# Designing a minibinder against a Cuniculiplasma thioesterase domain

The target is a thioesterase domain-containing protein from Cuniculiplasma.

Target sequence: MSPESRLRTLIESDNFMKNFKIEILSEKNGEVKLKIILEDRFMRMGDVVNGGIIAGLFDISGALSVFTIPDVFNAFTLSLNVTFLTPLTGDYCIITSRVNREGGRHAFIEMSIDDQSDNTVATAHGIWAISR

Starting binder, a 70-residue minibinder: NLSERITRALQALQRALWERLEEIDEEMEEDPGDEELDEAFAEVLALYNAVSQELQIRQALAAAFGGQYQ

Folding the sequences together gives this model.
């Protein structure tokens, strides 16, 4: 099964991920790039995307990056640290996630979200425990 | 100002702890089952998460006073 097919299967079957309209733009060189359609139900007071949604999107993107690693059976988030730079608005966003280091037991992931005008609105760092 | 200097110091510490976690994970690959490495990873991770939480609190306070909600 190709990596894109595996990730699509995860997105469509996961009870949390399936709540988002996710397009896989690319997956190569330890990097996953996703397009997420922004919906009115994600907005908080002030018409900007809720920070909890942004954190959830980072958790999704990071987990998908971990599953691009060979021989991963399961993964558990140990740390997810988000820096909010500017409000996220508009019709879609782009999430880029990159595996900085994969060890035997942990994955270290760096991530960013850009709005549709190519402004970086948030960044994150995450660490996942890997079971093989 | 002092608050900004503290924030920058916490950011530098966060980066150093992240790098230390990567180093310990590499040592775990070379010496699987070393309980001292398991303990070291857990201790550094706890400190990394604590520093990261402090930075998130500082970010949330800045956003609240800047008129942003995240």

All structures and binding outcomes here are computational predictions, and none has been measured.

## The surface around the target's F108

What happens to binding when the starting binder takes the mutations F41S+Q68M? They are predicted to impair it, so the starting design remains the current lead. F41, on the binder's second helix, rests against the target's H106 and F108, while Q68 in the tail has no stable contact. The variant cannot be placed reliably on the target. Losing the aromatic ring is the likelier cause, though this step does not separate the mutations.

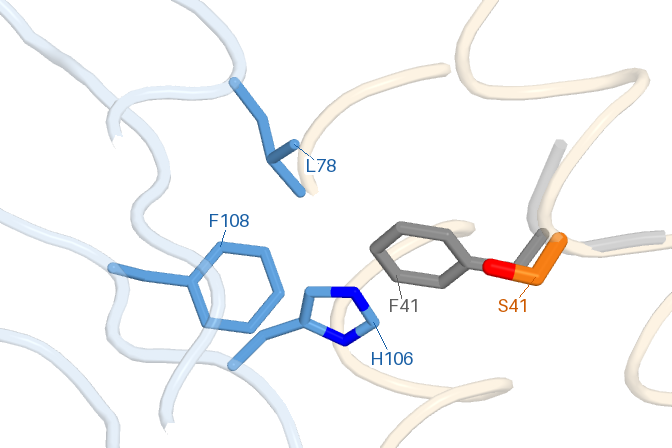
F41S is shown near the target's L78, H106 and F108, with the old side chain in gray, the new one in orange and target residues in blue. Each close-up shows one of several predicted models, with close polar atoms joined by dashes; some don't hold up in repeat predictions, and the text doesn't count them.

True or false: would E22I+Y69H+Q70Y outperform the current lead? True, it is predicted to bind better, and all three mutations are carried forward. On the first helix, I22 gives up glutamate's backbone hydrogen bond to the target's R101 but still packs against R101 and F108, and the binder's M28 gains contact with the target's H106. In the tail, H69 and Y70 only graze the target near F84. A hydrophobic side chain plausibly suits the F108 ring, but the credit belongs to the set.

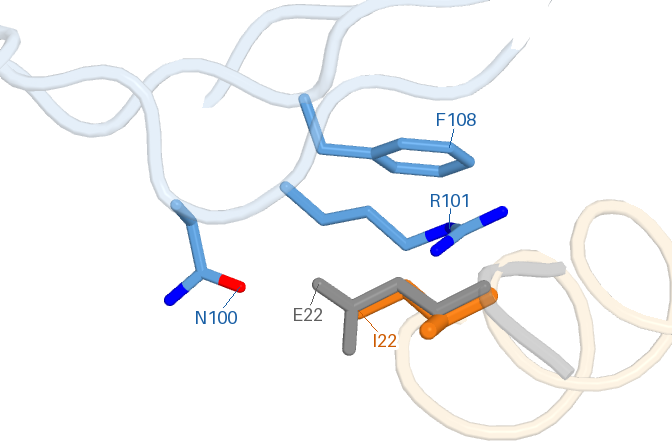
E22I is shown with the target's N100, R101 and F108.

Is binding enhanced by W18Y? No, predicted binding is diminished, and tryptophan stays. From the first helix, W18 spreads across the target's F108, H125, G126 and I127. Tyrosine keeps only F108 from that patch and forms hydrogen bonds to the target's N100 and E110. These apparently cannot replace the broad coverage of the larger ring system.

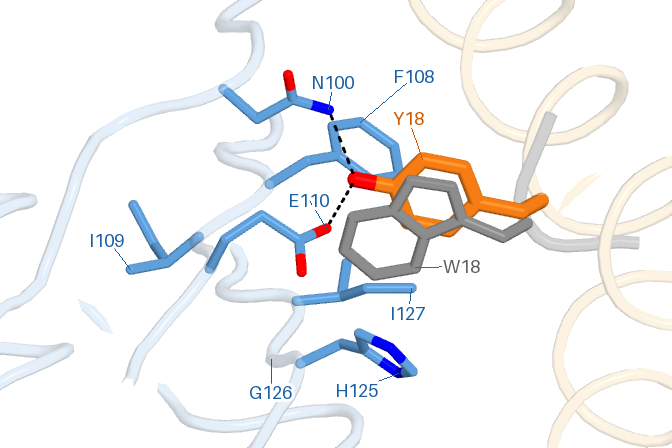
W18Y is shown with the target's N100, F108, E110, H125, G126 and I127.

True or false: does L21F+I22V+F41L change binding very little? False; modelled binding deteriorates sharply, and the current lead stands. All three original residues touch the target's F108, and the variant has no dependable docked structure. Every replacement is still hydrophobic, which suggests that shape matters here as well, although no single mutation can be blamed.

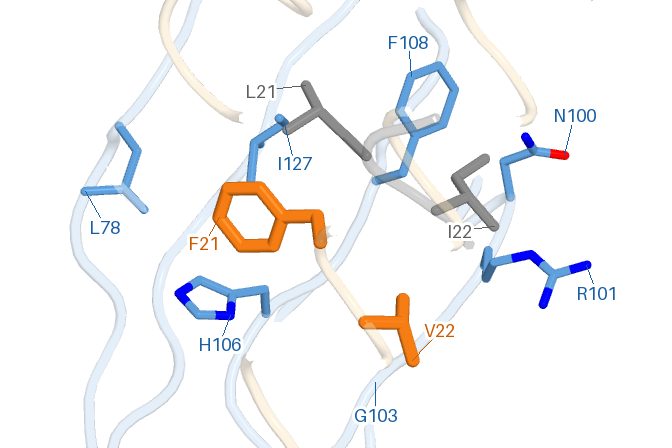
L21F and I22V are shown near the target's R101, H106, F108 and I127.

What does L21A+D25V do to binding? Nothing notable; predicted binding holds steady, and the pair is not adopted. A21 still reaches the target's F108. V25 packs on the target's H106 and F108 but loses aspartate's salt bridge to R101 and hydrogen bond to H106. The binder's E26 and E29 also let go of R101, and its F41 of F108. The contacts do not explain why these losses cost so little.

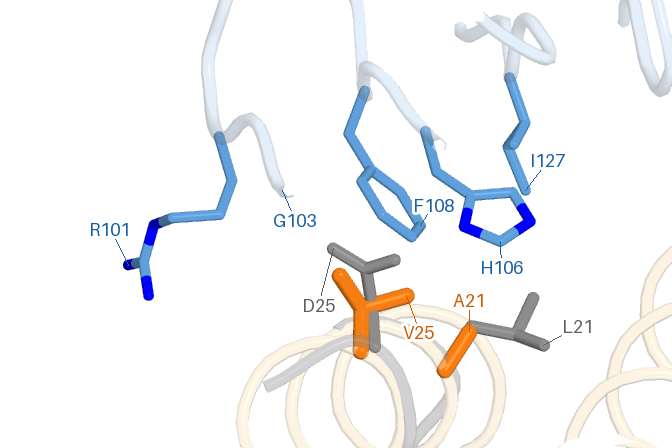
D25V and L21A are shown with the target's R101, H106, F108 and I127.

How does W18N+I22N affect binding? It is predicted to impair it severely, and neither mutation is kept. Small polar amides replace two first-helix residues that cover the target's F108, and no reliable complex emerges. The binder has probably lost much of the nonpolar surface that holds it in place.

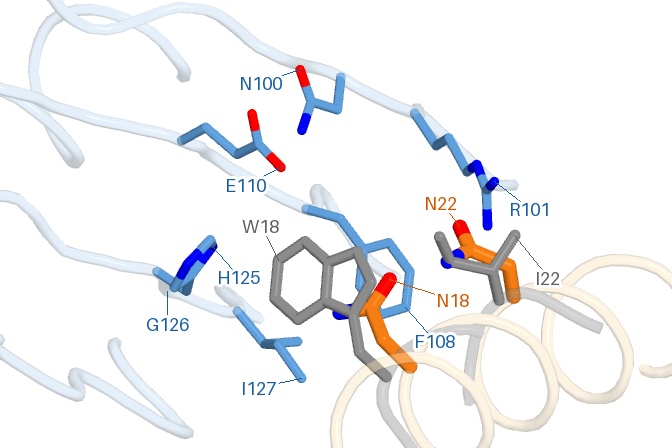
W18N and I22N are shown near the target's R101, F108, H125 and I127.

## The binder's second helix and the target's strands

True or false: would Y48L bind better than the current lead? True, according to the prediction, and L48 is carried forward. Y48 packs against the target's I127, whereas leucine merely brushes S79 and I127. Further along the helix, the binder's N49 gains a hydrogen bond to the backbone of the target's L78, and its Q59 packs on the target's F84. The smaller side chain may let the helix settle more closely along the strand.

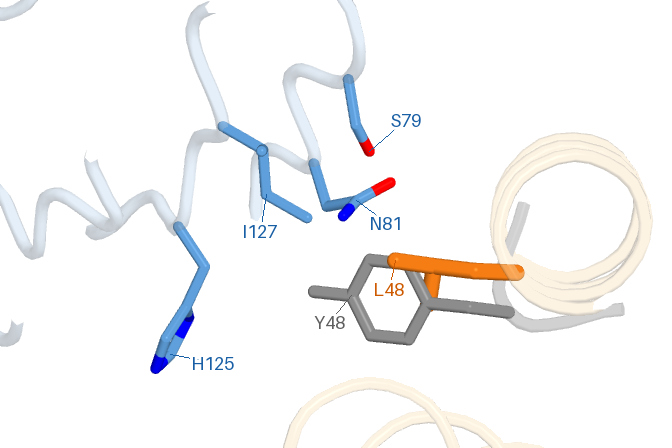
Y48L is shown with the target's S79, N81, H125 and I127.

Does L45M enhance binding? No, computed binding is diminished, so leucine remains. L45 sits on the target's L78, and methionine keeps that contact while extending to I127. The binder's D25 gains a backbone hydrogen bond to the target's R101 but stops packing on H106. The contacts give no clear cause, though a flexible methionine may fit less snugly than a branched leucine.

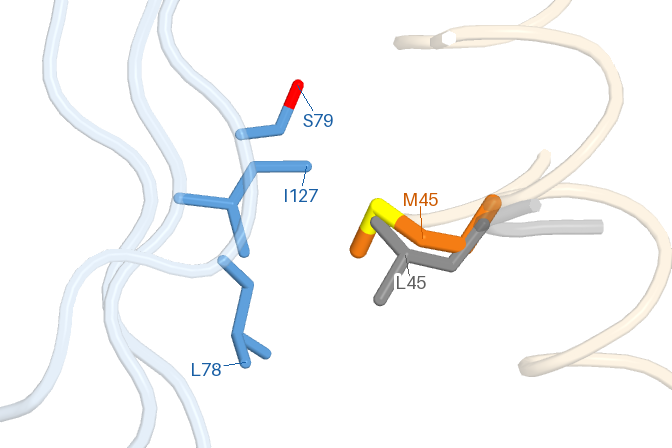
L45M is shown with the target's L78, S79 and I127.

## The target's R101 loop and the binder's tail

True or false: does E29D make little difference to binding? False; predicted binding improves, and D29 joins the current lead. At the end of the first helix, either acid forms a salt bridge with the target's R101, packs on G103 and hydrogen-bonds to the backbone of G104. The binder's D25 adds a backbone hydrogen bond to R101. The shorter acid may hold the same arrangement with less flexibility to give up.

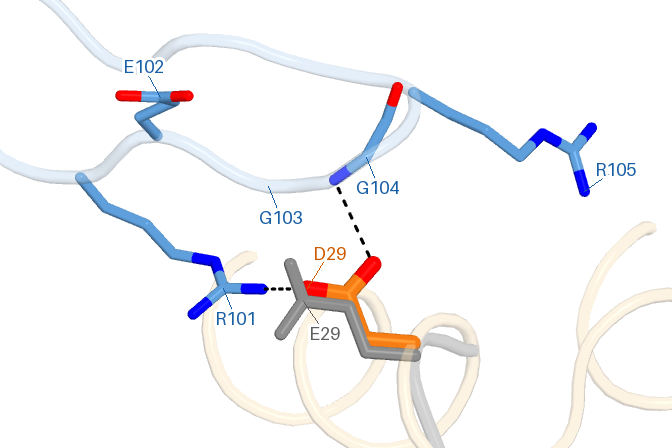
E29D is shown with the target's R101, G103, G104 and R105.

What does M28R do to binding? It greatly weakens predicted binding and is discarded. M28 rests on the target's H106, but arginine lies against the target's R105, bringing positive charges together. Repulsion is a likely explanation. The binder's N49 also loses its hydrogen bond to the backbone of the target's L78, so the disturbance may spread to the second helix.

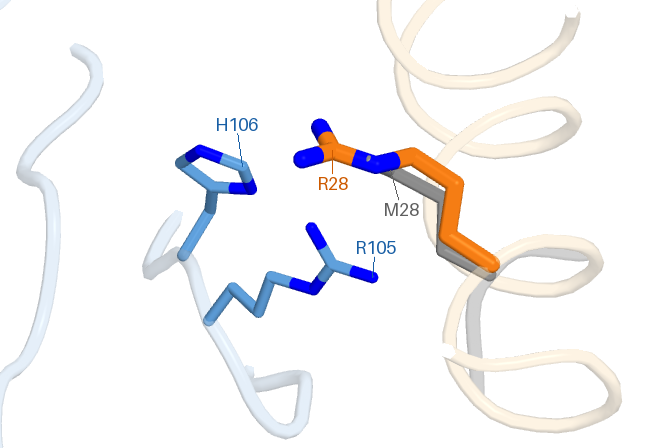
M28R is shown with the target's R105 and H106.

What effect does H69V+Y70H have? It leaves modelled binding about the same, and the current lead is retained. In that design, neither tail residue holds a lasting contact. V69 now packs on the target's R44 and H70 on its F84, but such contacts from a presumably mobile tail seem to add little.

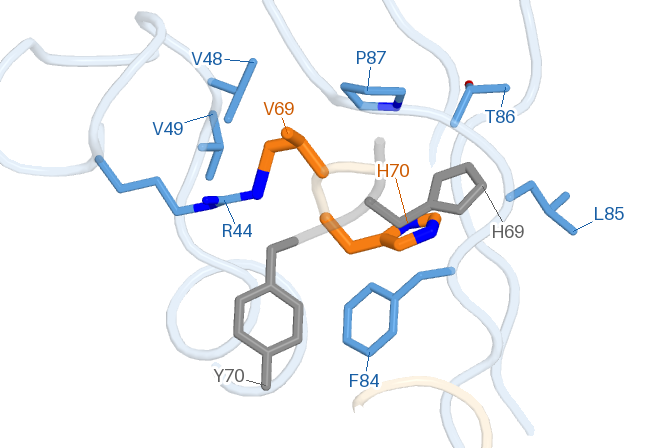
H69V and Y70H are shown with the target's R44, F84 and P87.

## Polar positions along both helices

True or false: would D25E+S52R outperform the current lead? False, it is predicted to do far worse and is set aside. The longer E25 hydrogen-bonds to the target's backbone from G104 to H106 but loses aspartate's contacts with R101, including the salt bridge. On the second helix, R52 still packs on the target's N81 without serine's hydrogen bond. The binder's E26 also leaves R101, and its M28 leaves H106. Either a displaced acid or a bulky arginine could be responsible.

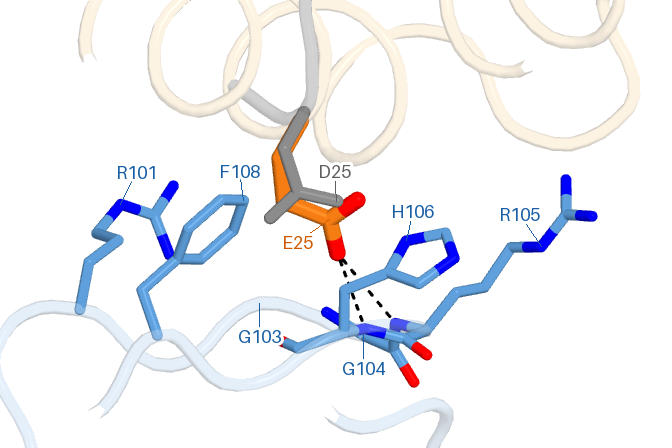
D25E is shown with the target's R101, G104, R105, H106 and F108.

Is binding enhanced by Q14N? No, predicted binding is essentially unaltered, and Q14 stays. This first-helix glutamine only skims the target's N81. Asparagine forms a hydrogen bond to the target's H125, and the binder's Y70 packs on the target's F84. The new hydrogen bond may do little more than replace one with water.

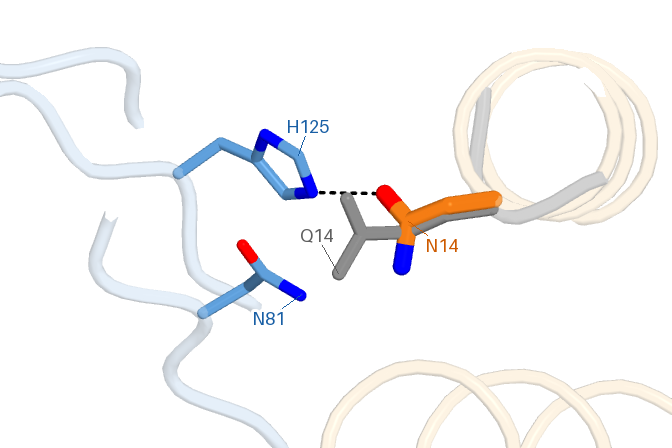
Q14N is shown with the target's N81 and H125.

True or false: does Q68R change binding very little? True, the prediction is about level, and the mutation is not kept. Q68 has no stable partner, and arginine makes only glancing contact with the target's L85. This tail position seems too loosely engaged for the added charge to matter.

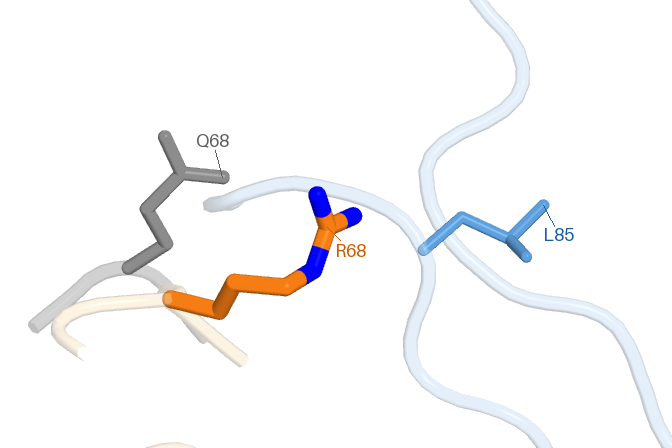
Q68R is shown near the target's L85, with the old binder laid onto the new pose.

What does D25N+S52E do to binding? It weakens computed binding substantially, so the current lead stands. N25 keeps a hydrogen bond to the target's H106 but cannot form a salt bridge with R101, and the binder's E26 and D29 lose their hold on R101 too. E52 trades serine's hydrogen bond to the target's N81 for bonds to S79 and H125. The lost charge pairing may hurt, but the earlier D25V variant tolerated similar losses, so a long, charged residue at 52 is also suspect.

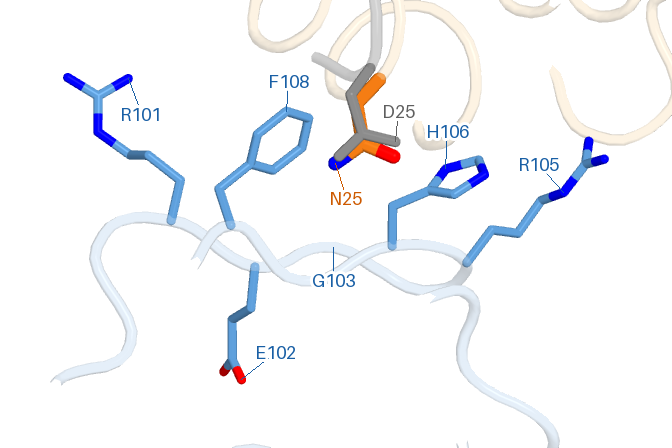
D25N is shown with the target's R101, R105, H106 and F108.

How does D29N affect binding? It is predicted to impair it greatly, and aspartate remains. Asparagine is nearly the same size and still packs on the target's G103, but it loses the salt bridge to R101, and its backbone partner shifts from G104 to G103. The binder's D25 loses its contacts with R101 as well. This single mutation suggests that negative charge at 29 helps organize the surrounding network.

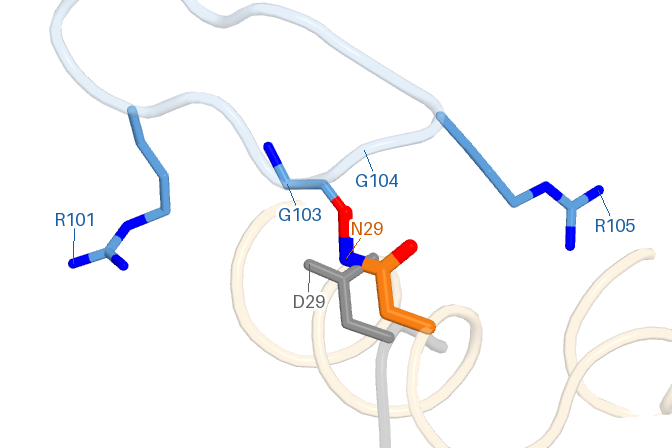
D29N is shown with the target's R101, G103, G104 and R105.

True or false: would L48R beat the current lead? False, it is expected to bind less well, so leucine stays. L48 lightly touches the target's S79, N81 and I127. Arginine hydrogen-bonds to N81, and the binder's Y70 packs on the target's F84, but the binder's N49 loses its bond to the backbone of the target's L78. As with tyrosine, a larger side chain here may keep the helix from seating well.

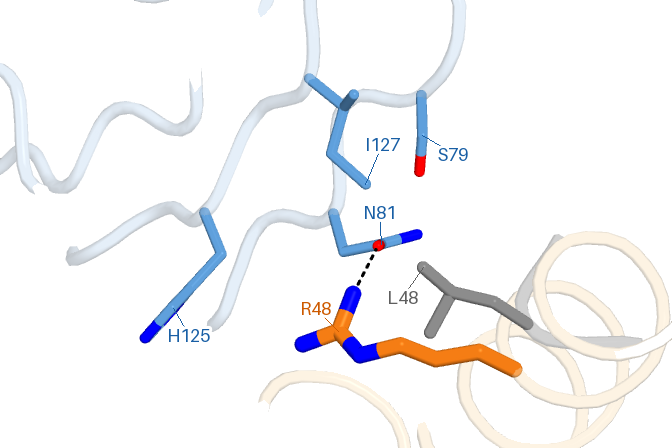
L48R is shown with the target's S79, N81, H125 and I127.

Does Q14D+S52V enhance binding? Yes, predicted binding is enhanced, and both mutations are carried forward. D14 hydrogen-bonds to the target's N81 and H125, while V52 gives up serine's hydrogen bond to N81 but still packs against it. The binder's R15 gains a salt bridge to the target's E110, and its Y70 packs on the target's F84. Aspartate may take over the polar role at N81 while valine supplies compact packing, though neither is tested alone.

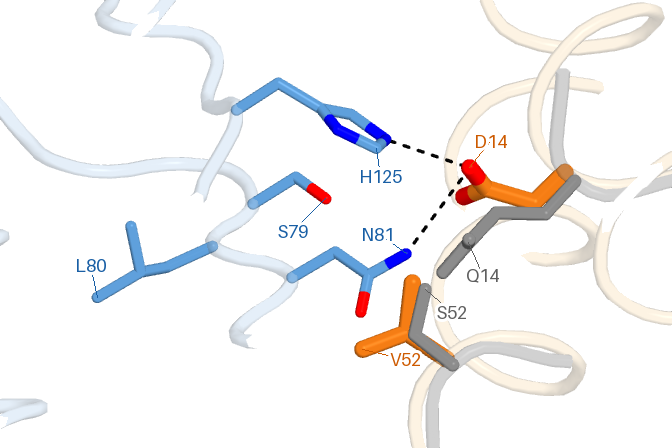
S52V and Q14D are shown with the target's S79, L80, N81 and H125.

True or false: does S3A make little difference to binding? True, modelled binding is much the same, and serine is retained. Position 3 lies at the start of the first helix, where neither residue makes a lasting contact with the target.

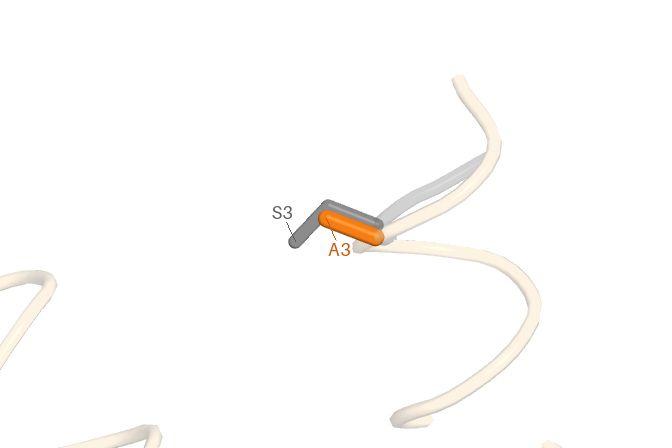
S3A is shown with no target residue close enough to be drawn.

## What this target wants from a binder

The best design carries Q14D+E22I+E29D+Y48L+S52V+Y69H+Q70Y. It is predicted to bind far better than the starting design, with a confidently modelled interface.

Final binder: NLSERITRALQALDRALWERLIEIDEEMDEDPGDEELDEAFAEVLALLNAVVQELQIRQALAAAFGGQHY

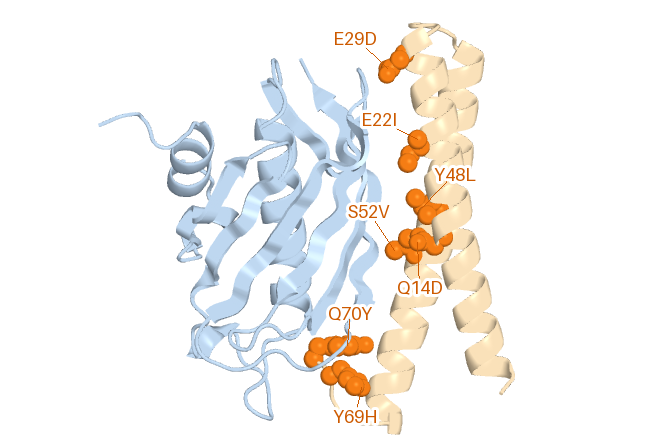
The whole final complex shows the target in pale blue and the binder in pale orange, with side chains that differ from the start as orange spheres.

The predictions favor a well-fitted hydrophobic cluster over the target's F108, built from the binder's W18, L21, I22 and F41. Tryptophan at 18, which also covers the target's H125 to I127, does better than tyrosine. Position 21 accepts alanine, at least alongside D25V, but polar substitutions or wholesale reshaping of the cluster fare badly.

Near the target's R101 and R105, the predictions favor acids. The clearest case is binder position 29, where aspartate beats glutamate and far outdoes asparagine. The binder's D25 and E26 also pair with R101, and its D38 with R105, although the charge at 25 is not shown to be essential. Position 28 does well with methionine against the target's H106, and a positive charge there is best avoided.

Along the target's strand from L78 to F84, the predictions favor compact aliphatic side chains on the binder: leucine at 45 and 48, and valine at 52 together with aspartate at 14. These accompany hydrogen bonds from the binder's N49 and Q59 to the strand's backbone, and a salt bridge from its R15 to the target's E110. Larger residues at 48 do worse, and long, charged residues at 52 appear only in pairs with much weaker predicted binding. Mutations confined to the tail or to position 3 change little, and an extra contact alone is no assurance of better predicted binding.